# Editing a nanobody against dynein light chain roadblock

Target, dynein light chain roadblock from Micromonas: MASNEVEEAVKRINSHKGVMGVLVVNYDGVPIKTSMEAAETVQHAALITHFTQKAKGVIKQLDPDNEVTFLRVRSKKHEILIAPDENYILVVLQNPGSAFVNE

Starting nanobody, numbered sequentially rather than by an antibody scheme: QVQLQESGGGLVQPGGSLRLSCAASGLTSRINFMSWYRQAPGKERELVATTLGPGMLTQYADSVKGRFTISRDNAKNTVSLQMNSLKPEDTAVYYCNLERLFSSSGRDYWGQGTQVTVSS

Here is the predicted structure of the unmutated complex.
Amino acid sequence: MASNEVEEAVKRINSHKGVMGVLVVNYDGVPIKTSMEAAETVQHAALITHFTQKAKGVIKQLDPDNEVTFLRVRSKKHEILIAPDENYILVVLQNPGSAFVNE
Amino acid sequence: QVQLQESGGGLVQPGGSLRLSCAASGLTSRINFMSWYRQAPGKERELVATTLGPGMLTQYADSVKGRFTISRDNAKNTVSLQMNSLKPEDTAVYYCNLERLFSSSGRDYWGQGTQVTVSS
Repeated sequence: MASNEVEEAVKRINSHKGVMGVLVVNYDGVPIKTSMEAAETVQHAALITHFTQKAKGVIKQLDPDNEVTFLRVRSKKHEILIAPDENYILVVLQNPGSAFVNE
Repeated sequence: QVQLQESGGGLVQPGGSLRLSCAASGLTSRINFMSWYRQAPGKERELVATTLGPGMLTQYADSVKGRFTISRDNAKNTVSLQMNSLKPEDTAVYYCNLERLFSSSGRDYWGQGTQVTVSS
């Protein structure tokens, strides 16, 4: 079911400093691979898939020749990076203070 | 097929600066790490910097932190490495790398390399 490339992608991303969780989900909201606890995974998969589809719709409505490449949502506790791909949505929870700052 | 072309290498004095650039063509995937590696004679190839995109999962080797900056233009599929305060130990062939995520076949693509020489 889960392919080797998805497992390797999760491992690759988990190696980055400040990553708190990684989720790969399909566009039906089904988790494919996760580094998070089961309940947290199900909740993020459902909510983030829906949010991503809405964001895509907004961009297409504003400019049909444009498309979403990534989303970044910063909240009080962390930052969520969402990178849609052809078949999957990559979701990364991270600490914004450590992962992006060079020094 | 994905092809990577580096440019910007050369000879520079210690303390000087260079900017490397890498252009990717034939890319069909949106989610990929673009990275710079370097290899000095007699040493193993080592990661210098990597990024998934502007402000996304960017990391540097400890030896270059504060001196090198990786940047990426997704619209042009290019990645650059700004190298400041160069030291003789930065002398190496620098390689552009593209690592496709979610690929069932070979994930890594490499450029031919560009020589950087830091010498007084």

The site comprised a target helix bearing A9, R12 and I13, strands bearing F70's neighbours R72, L81 and L90, and loops bearing H16, K17 and F70 itself. All structures and binding effects here were computed, not measured.

Each candidate was made from the template, the best design so far, and compared with it. Edited residues belong to the binder, and their contact partners to the target.

## R to K at position 30

R30 in CDR1 formed a salt bridge with target E67. Our calculations indicated that lysine was neutral toward complex formation, so the template stayed. K30 paired with E86 instead, apparently trading one acidic partner for another.

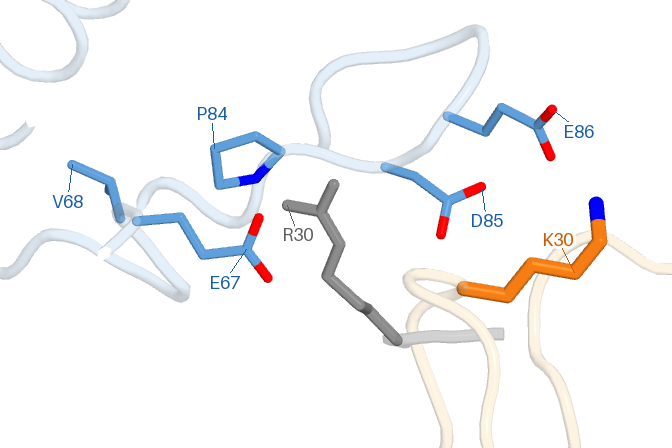
R to K at position 30 near target E67 and E86, with the old side chain gray, the new one orange and target residues blue. Each close-up shows one of several predicted models, with close polar atoms joined by dashes; the text follows the consensus of the predictions, so the two can differ.

## L to H at position 101

L101 in CDR3 rested against A9 on the target helix. For the histidine candidate, we expected much weaker binding than the template's. No reliable pose emerged; a polar ring may suit this nonpolar patch poorly.

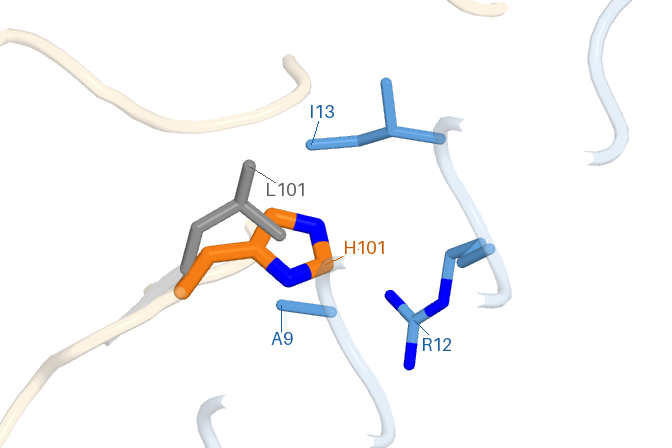
L to H at position 101, with target A9, R12 and I13.

## I to L at position 31 and E to D at position 99

I31 in CDR1 touched target A83, D85 and L90, while E99 in CDR3 formed a salt bridge with R12. Relative to the template, this candidate was predicted to bind worse. L31 lost A83, and although the shorter D99 kept the bridge, binder T50 and L57 lost hydrogen bonds. Either edit could have disturbed the fit.

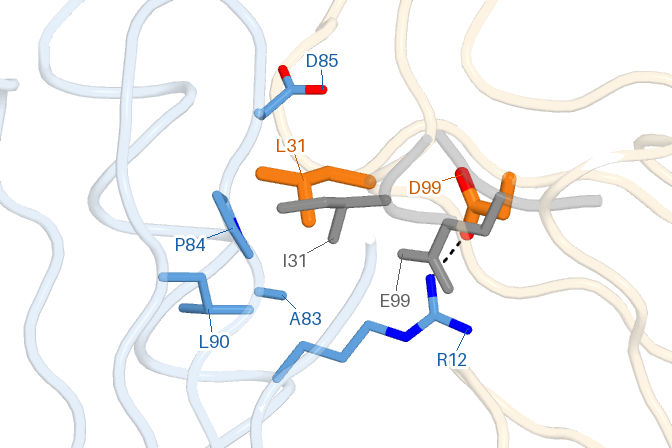
I to L at position 31 and E to D at position 99, with target R12, A83, D85 and L90.

## L to F at position 52

L52 in CDR2 only grazed target L90. Our calculations indicated that phenylalanine neither helped nor hindered complex formation, and the template stayed. The ring packed against A83 and L90, but losses elsewhere, including binder P54's backbone hydrogen bond to R72, may have offset the gain.

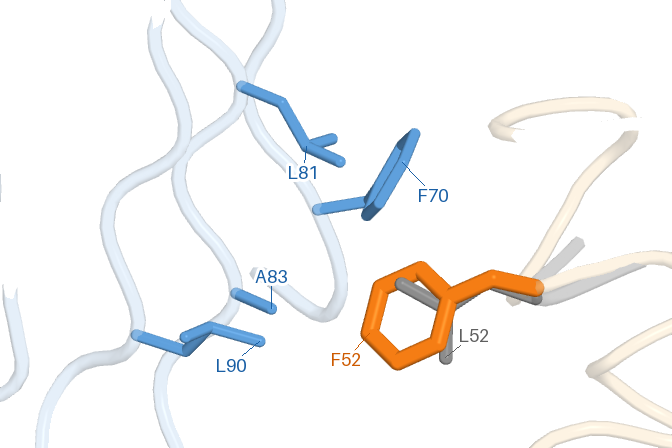
L to F at position 52, with target A83 and L90.

## T to I at position 50 and L to M at position 101

T50 in CDR2 hydrogen-bonded to target R12, and L101 lay against A9. We expected this candidate to bind more weakly than the template. It had no dependable pose. Isoleucine lacks threonine's hydroxyl and methionine is more flexible than leucine, but their effects could not be separated.

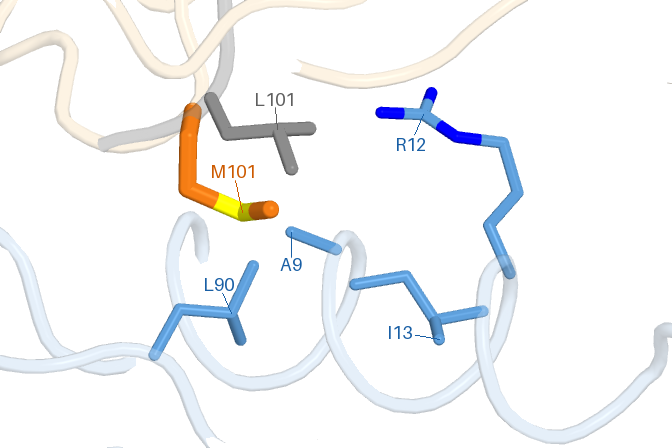
L to M at position 101, with target A9, R12 and I13.

## Q to D at position 59 and S to K at position 104

Q59 in CDR2 touched and hydrogen-bonded to target H16; S104 in CDR3 brushed E5. Relative to the template, the pair was predicted to bind better, and this candidate became the template. D59 formed a salt bridge with K17, and K104 made a backbone hydrogen bond to E5. Binder L52, M56 and L57 also gained nonpolar contacts, though T50 and P54 lost hydrogen bonds. Better charge matching plausibly helped, but this comparison could credit neither edit alone.

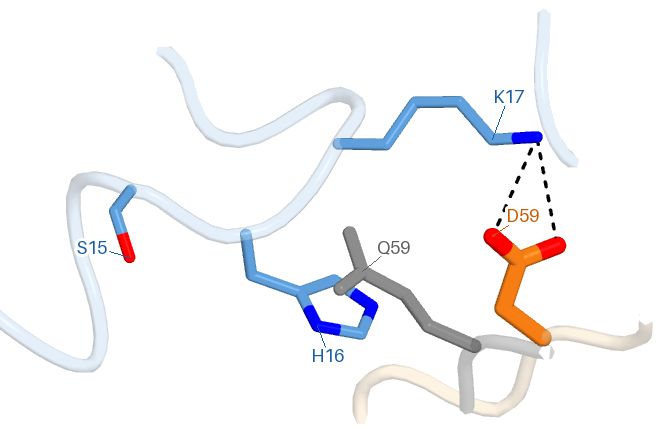
Q to D at position 59, with target H16 and K17.

## L to I at position 57 and F to Y at position 102

L57 in CDR2 nestled among target H16, V19, L81, V92 and Q94, its backbone hydrogen-bonded to H16. F102 in CDR3 touched V6, A9, V24 and Y88. Our calculations indicated that these edits disfavored complex formation. I57 reached only I13 and H16, while Y102 lost A9 and V24. Altered branching and an added hydroxyl may each have spoiled a close fit.

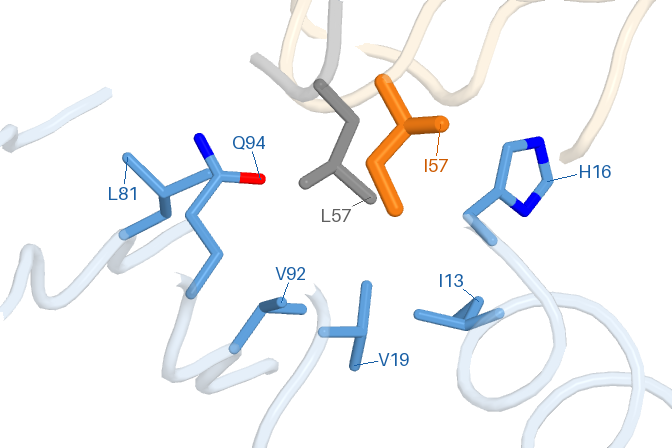
L to I at position 57, with target H16, V19, L81 and V92.

## F to N at position 102

F102 occupied the largely hydrophobic patch between the target's helix and strands. With asparagine there, we expected far weaker binding than the template's. N102 merely skimmed E5, suggesting that a small polar group could not replace the ring's packing.

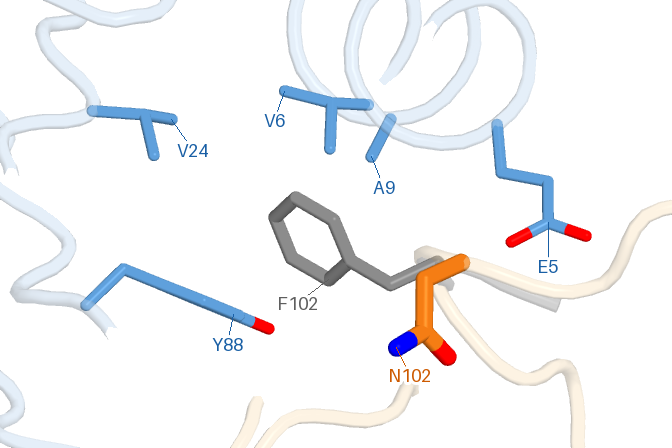
F to N at position 102, with target V6, A9, V24 and Y88.

## P to I at position 54

P54 in CDR2 lay against target F70. Relative to the template, isoleucine was predicted to bind worse. I54 kept F70 and added T69, but binder L57 lost L81 and Q94. Proline's constrained backbone may have helped position the loop.

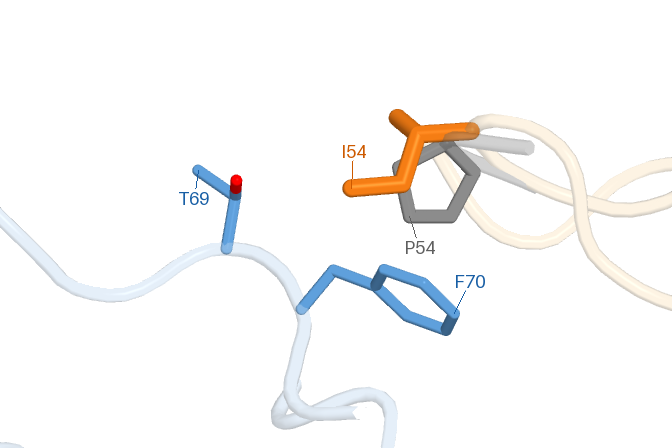
P to I at position 54, with target T69 and F70.

## S to G at position 29 and E to P at position 99

S29 in CDR1 grazed target D85 and Y88, and E99 paired with R12. Our calculations indicated that the edits strongly disfavored complex formation. No credible pose was found. Proline removed the acid and may have distorted CDR3, while glycine could have loosened CDR1.

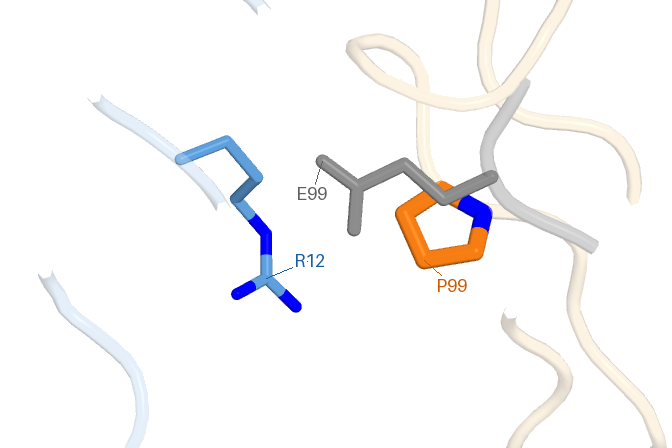
E to P at position 99 beside target R12, with the candidate laid onto the template's pose.

## M to F at position 56 and L to H at position 57

In CDR2, M56 touched target F70, L81 and A83, and L57 sat between H16 and the strands. We expected this candidate to bind much more weakly than the template. F56 added L90 and V92; H57 hydrogen-bonded to Q94 and K17's backbone but left L81 and V92. The new contacts perhaps could not compensate for leucine's fit, though the bulkier F56 might also have been responsible.

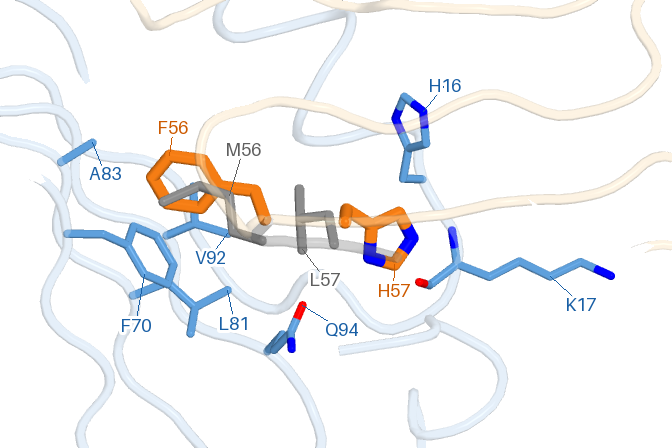
M to F at position 56 and L to H at position 57, with target H16, F70, L81 and V92.

## S to V at position 103

S103 in CDR3 made only glancing contact with target E5. Relative to the template, valine was predicted to bind better, and the edit was carried forward. V103 touched E5 just as lightly, so the contacts did not explain the gain.

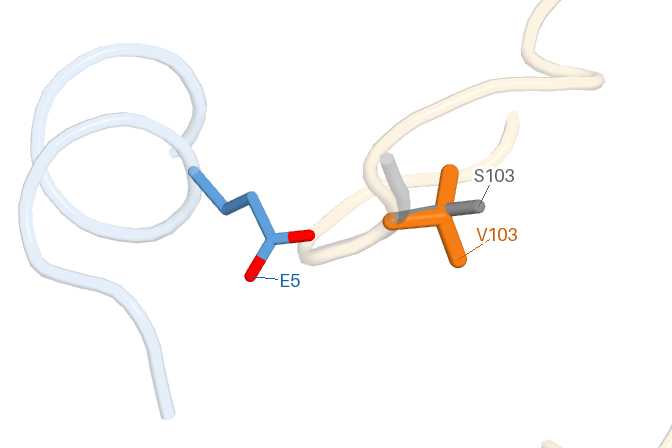
S to V at position 103, with target E5.

## S to K at position 29 and P to N at position 54

S29 brushed target D85, and P54 rested on F70. Our calculations indicated that this pair strongly disfavored complex formation. K29 only grazed E67 and D85. N54 kept F70, but binder L57 lost L81 and its hydrogen bond to H16. Removing proline may again have unsettled CDR2, although lysine's share was unknown.

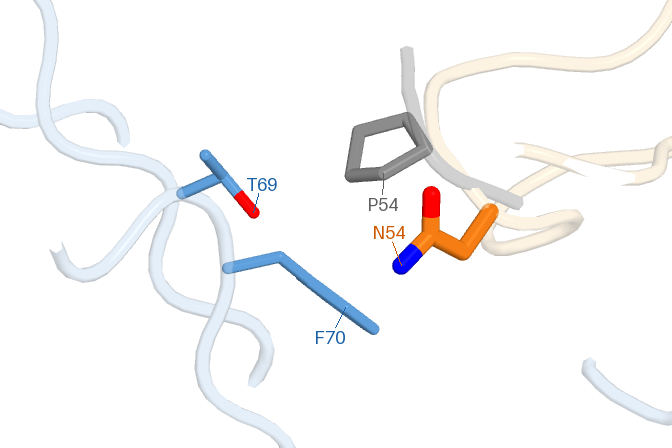
P to N at position 54, with target T69 and F70.

## G to D at position 55 and E to A at position 99

The backbone of G55 in CDR2 hydrogen-bonded to target R72, and E99 paired with R12. For this candidate, we expected binding far weaker than the template's. D55 kept the backbone bond, but A99 scarcely reached R12, and binder R107 lost its salt bridge with E8. Weakened charge pairing along the helix was one likely cause, and strain from replacing glycine another.

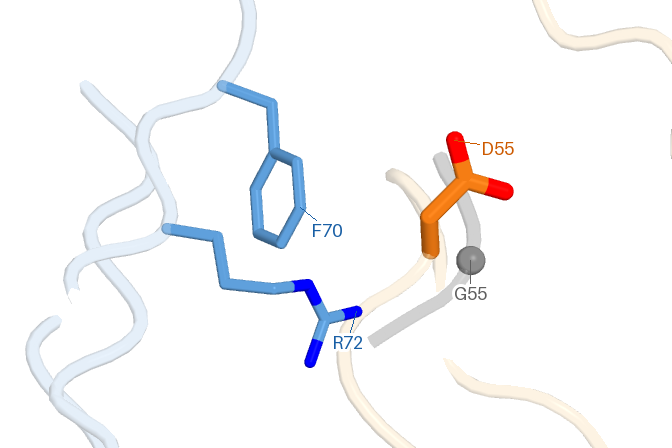
G to D at position 55, with target F70 and R72.

## K to S at position 104

K104 lay against target E5 and made a backbone hydrogen bond to it. Relative to the template, restoring serine was predicted to leave binding about the same, so lysine stayed. S104 kept both interactions and added a hydrogen bond. The positive charge thus seemed dispensable, hinting that D59 had mattered more in the earlier pair.

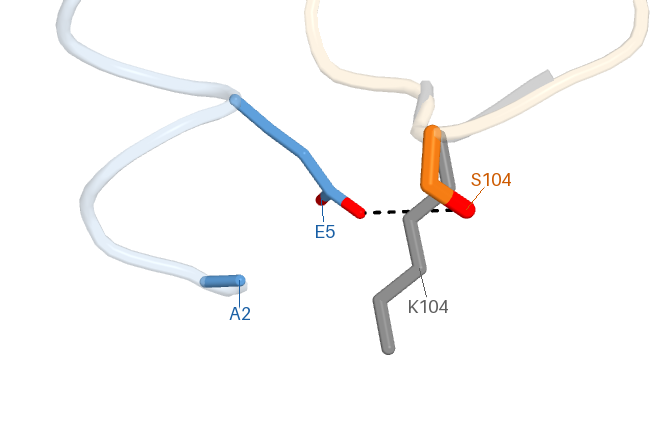
K to S at position 104, with target A2 and E5.

## F to I at position 33 and P to E at position 54

F33 in CDR1 lay against target R12, and P54 against F70. Our calculations indicated that the edits greatly disfavored complex formation. I33 still touched R12, while E54 exchanged F70 packing for a hydrogen bond to T69. Binder L57 again lost its bond to H16, consistent with a role for proline, though losing the aromatic ring could also have mattered.

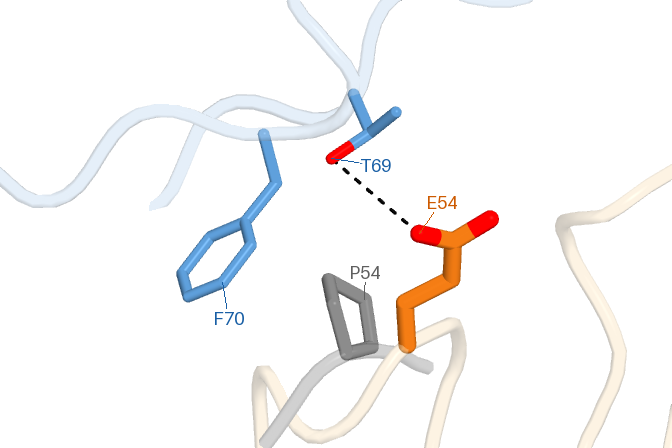
P to E at position 54, with target T69 and F70.

## S to R at position 29

S29 lay lightly against target D85. With arginine, we expected weaker binding than the template's. The pose shifted: R29 formed a salt bridge with E67 but approached the like-charged K56, and binder R30 paired with D85 and E86. Meanwhile, binder L52, P54 and M56 lost nonpolar contacts, suggesting that the new salt bridges came at the expense of CDR2 packing.

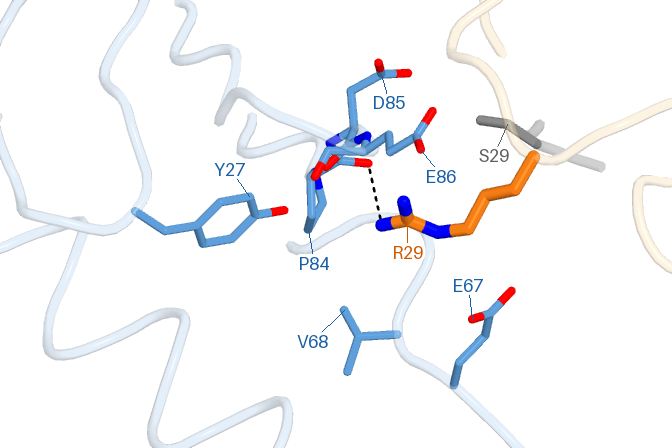
S to R at position 29 near target E67, D85 and E86, with the old binder laid onto the new pose.

## R to P at position 30 and K to P at position 104

R30 now touched target T69, and K104 contacted E5. Relative to the template, the two prolines were predicted to bind about equally well, and the template stayed. P30 only grazed D85 and P104 lost the hydrogen bond to E5, while binder F102 gained I13 and L90. Both edited positions appeared tolerant, although that added packing may have masked a cost.

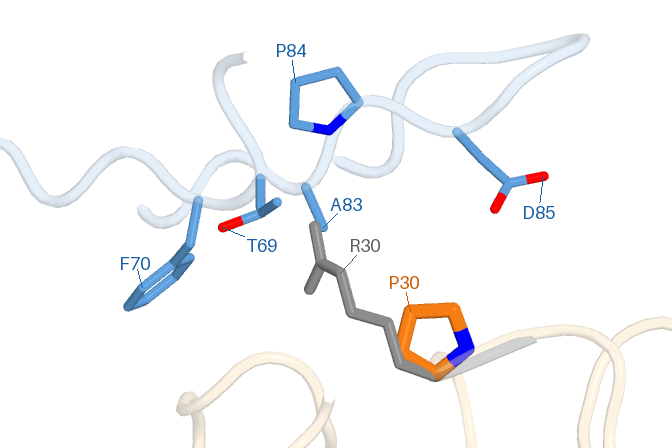
R to P at position 30, with target T69 and D85.

## The final design and the target's preferences

The best design carried Q to D at position 59, S to V at position 103 and S to K at position 104: QVQLQESGGGLVQPGGSLRLSCAASGLTSRINFMSWYRQAPGKERELVATTLGPGMLTDYADSVKGRFTISRDNAKNTVSLQMNSLKPEDTAVYYCNLERLFVKSGRDYWGQGTQVTVSS

It was predicted to bind far better than the starting nanobody, with moderate confidence in the modelled interface. The salt bridge from binder D59 to target K17 did not appear in this final model, leaving its role uncertain.

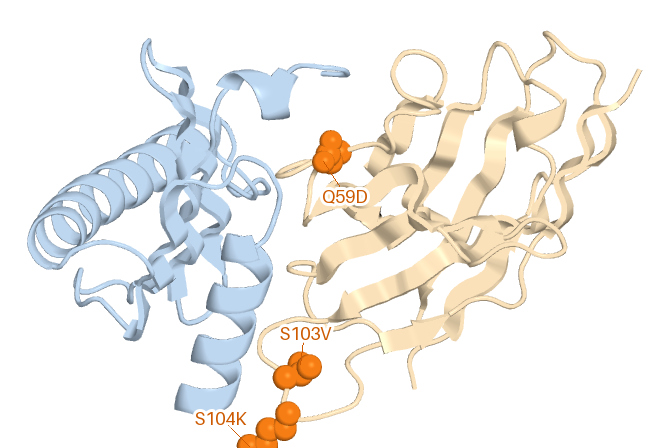
The final complex, with the target pale blue, the binder pale orange and side chains differing from the start as orange spheres.

The predictions favored well-fitted hydrophobic side chains at the core: binder F102 against target V6, A9, V24 and Y88, and binder L101 against the helix. In CDR2, they favored proline at position 54 beside target F70. They also supported keeping binder M56 and L57 against the strands and glutamate at position 99 opposite target R12, although these were changed only in paired edits.

At the edges, the calculations favored valine at position 103 and probably aspartate at 59, while positions 30, 52 and 104 tolerated the alternatives tried. They argued against polar replacements at 101 and 102, and against adding peripheral salt bridges or hydrogen bonds at the cost of central hydrophobic packing.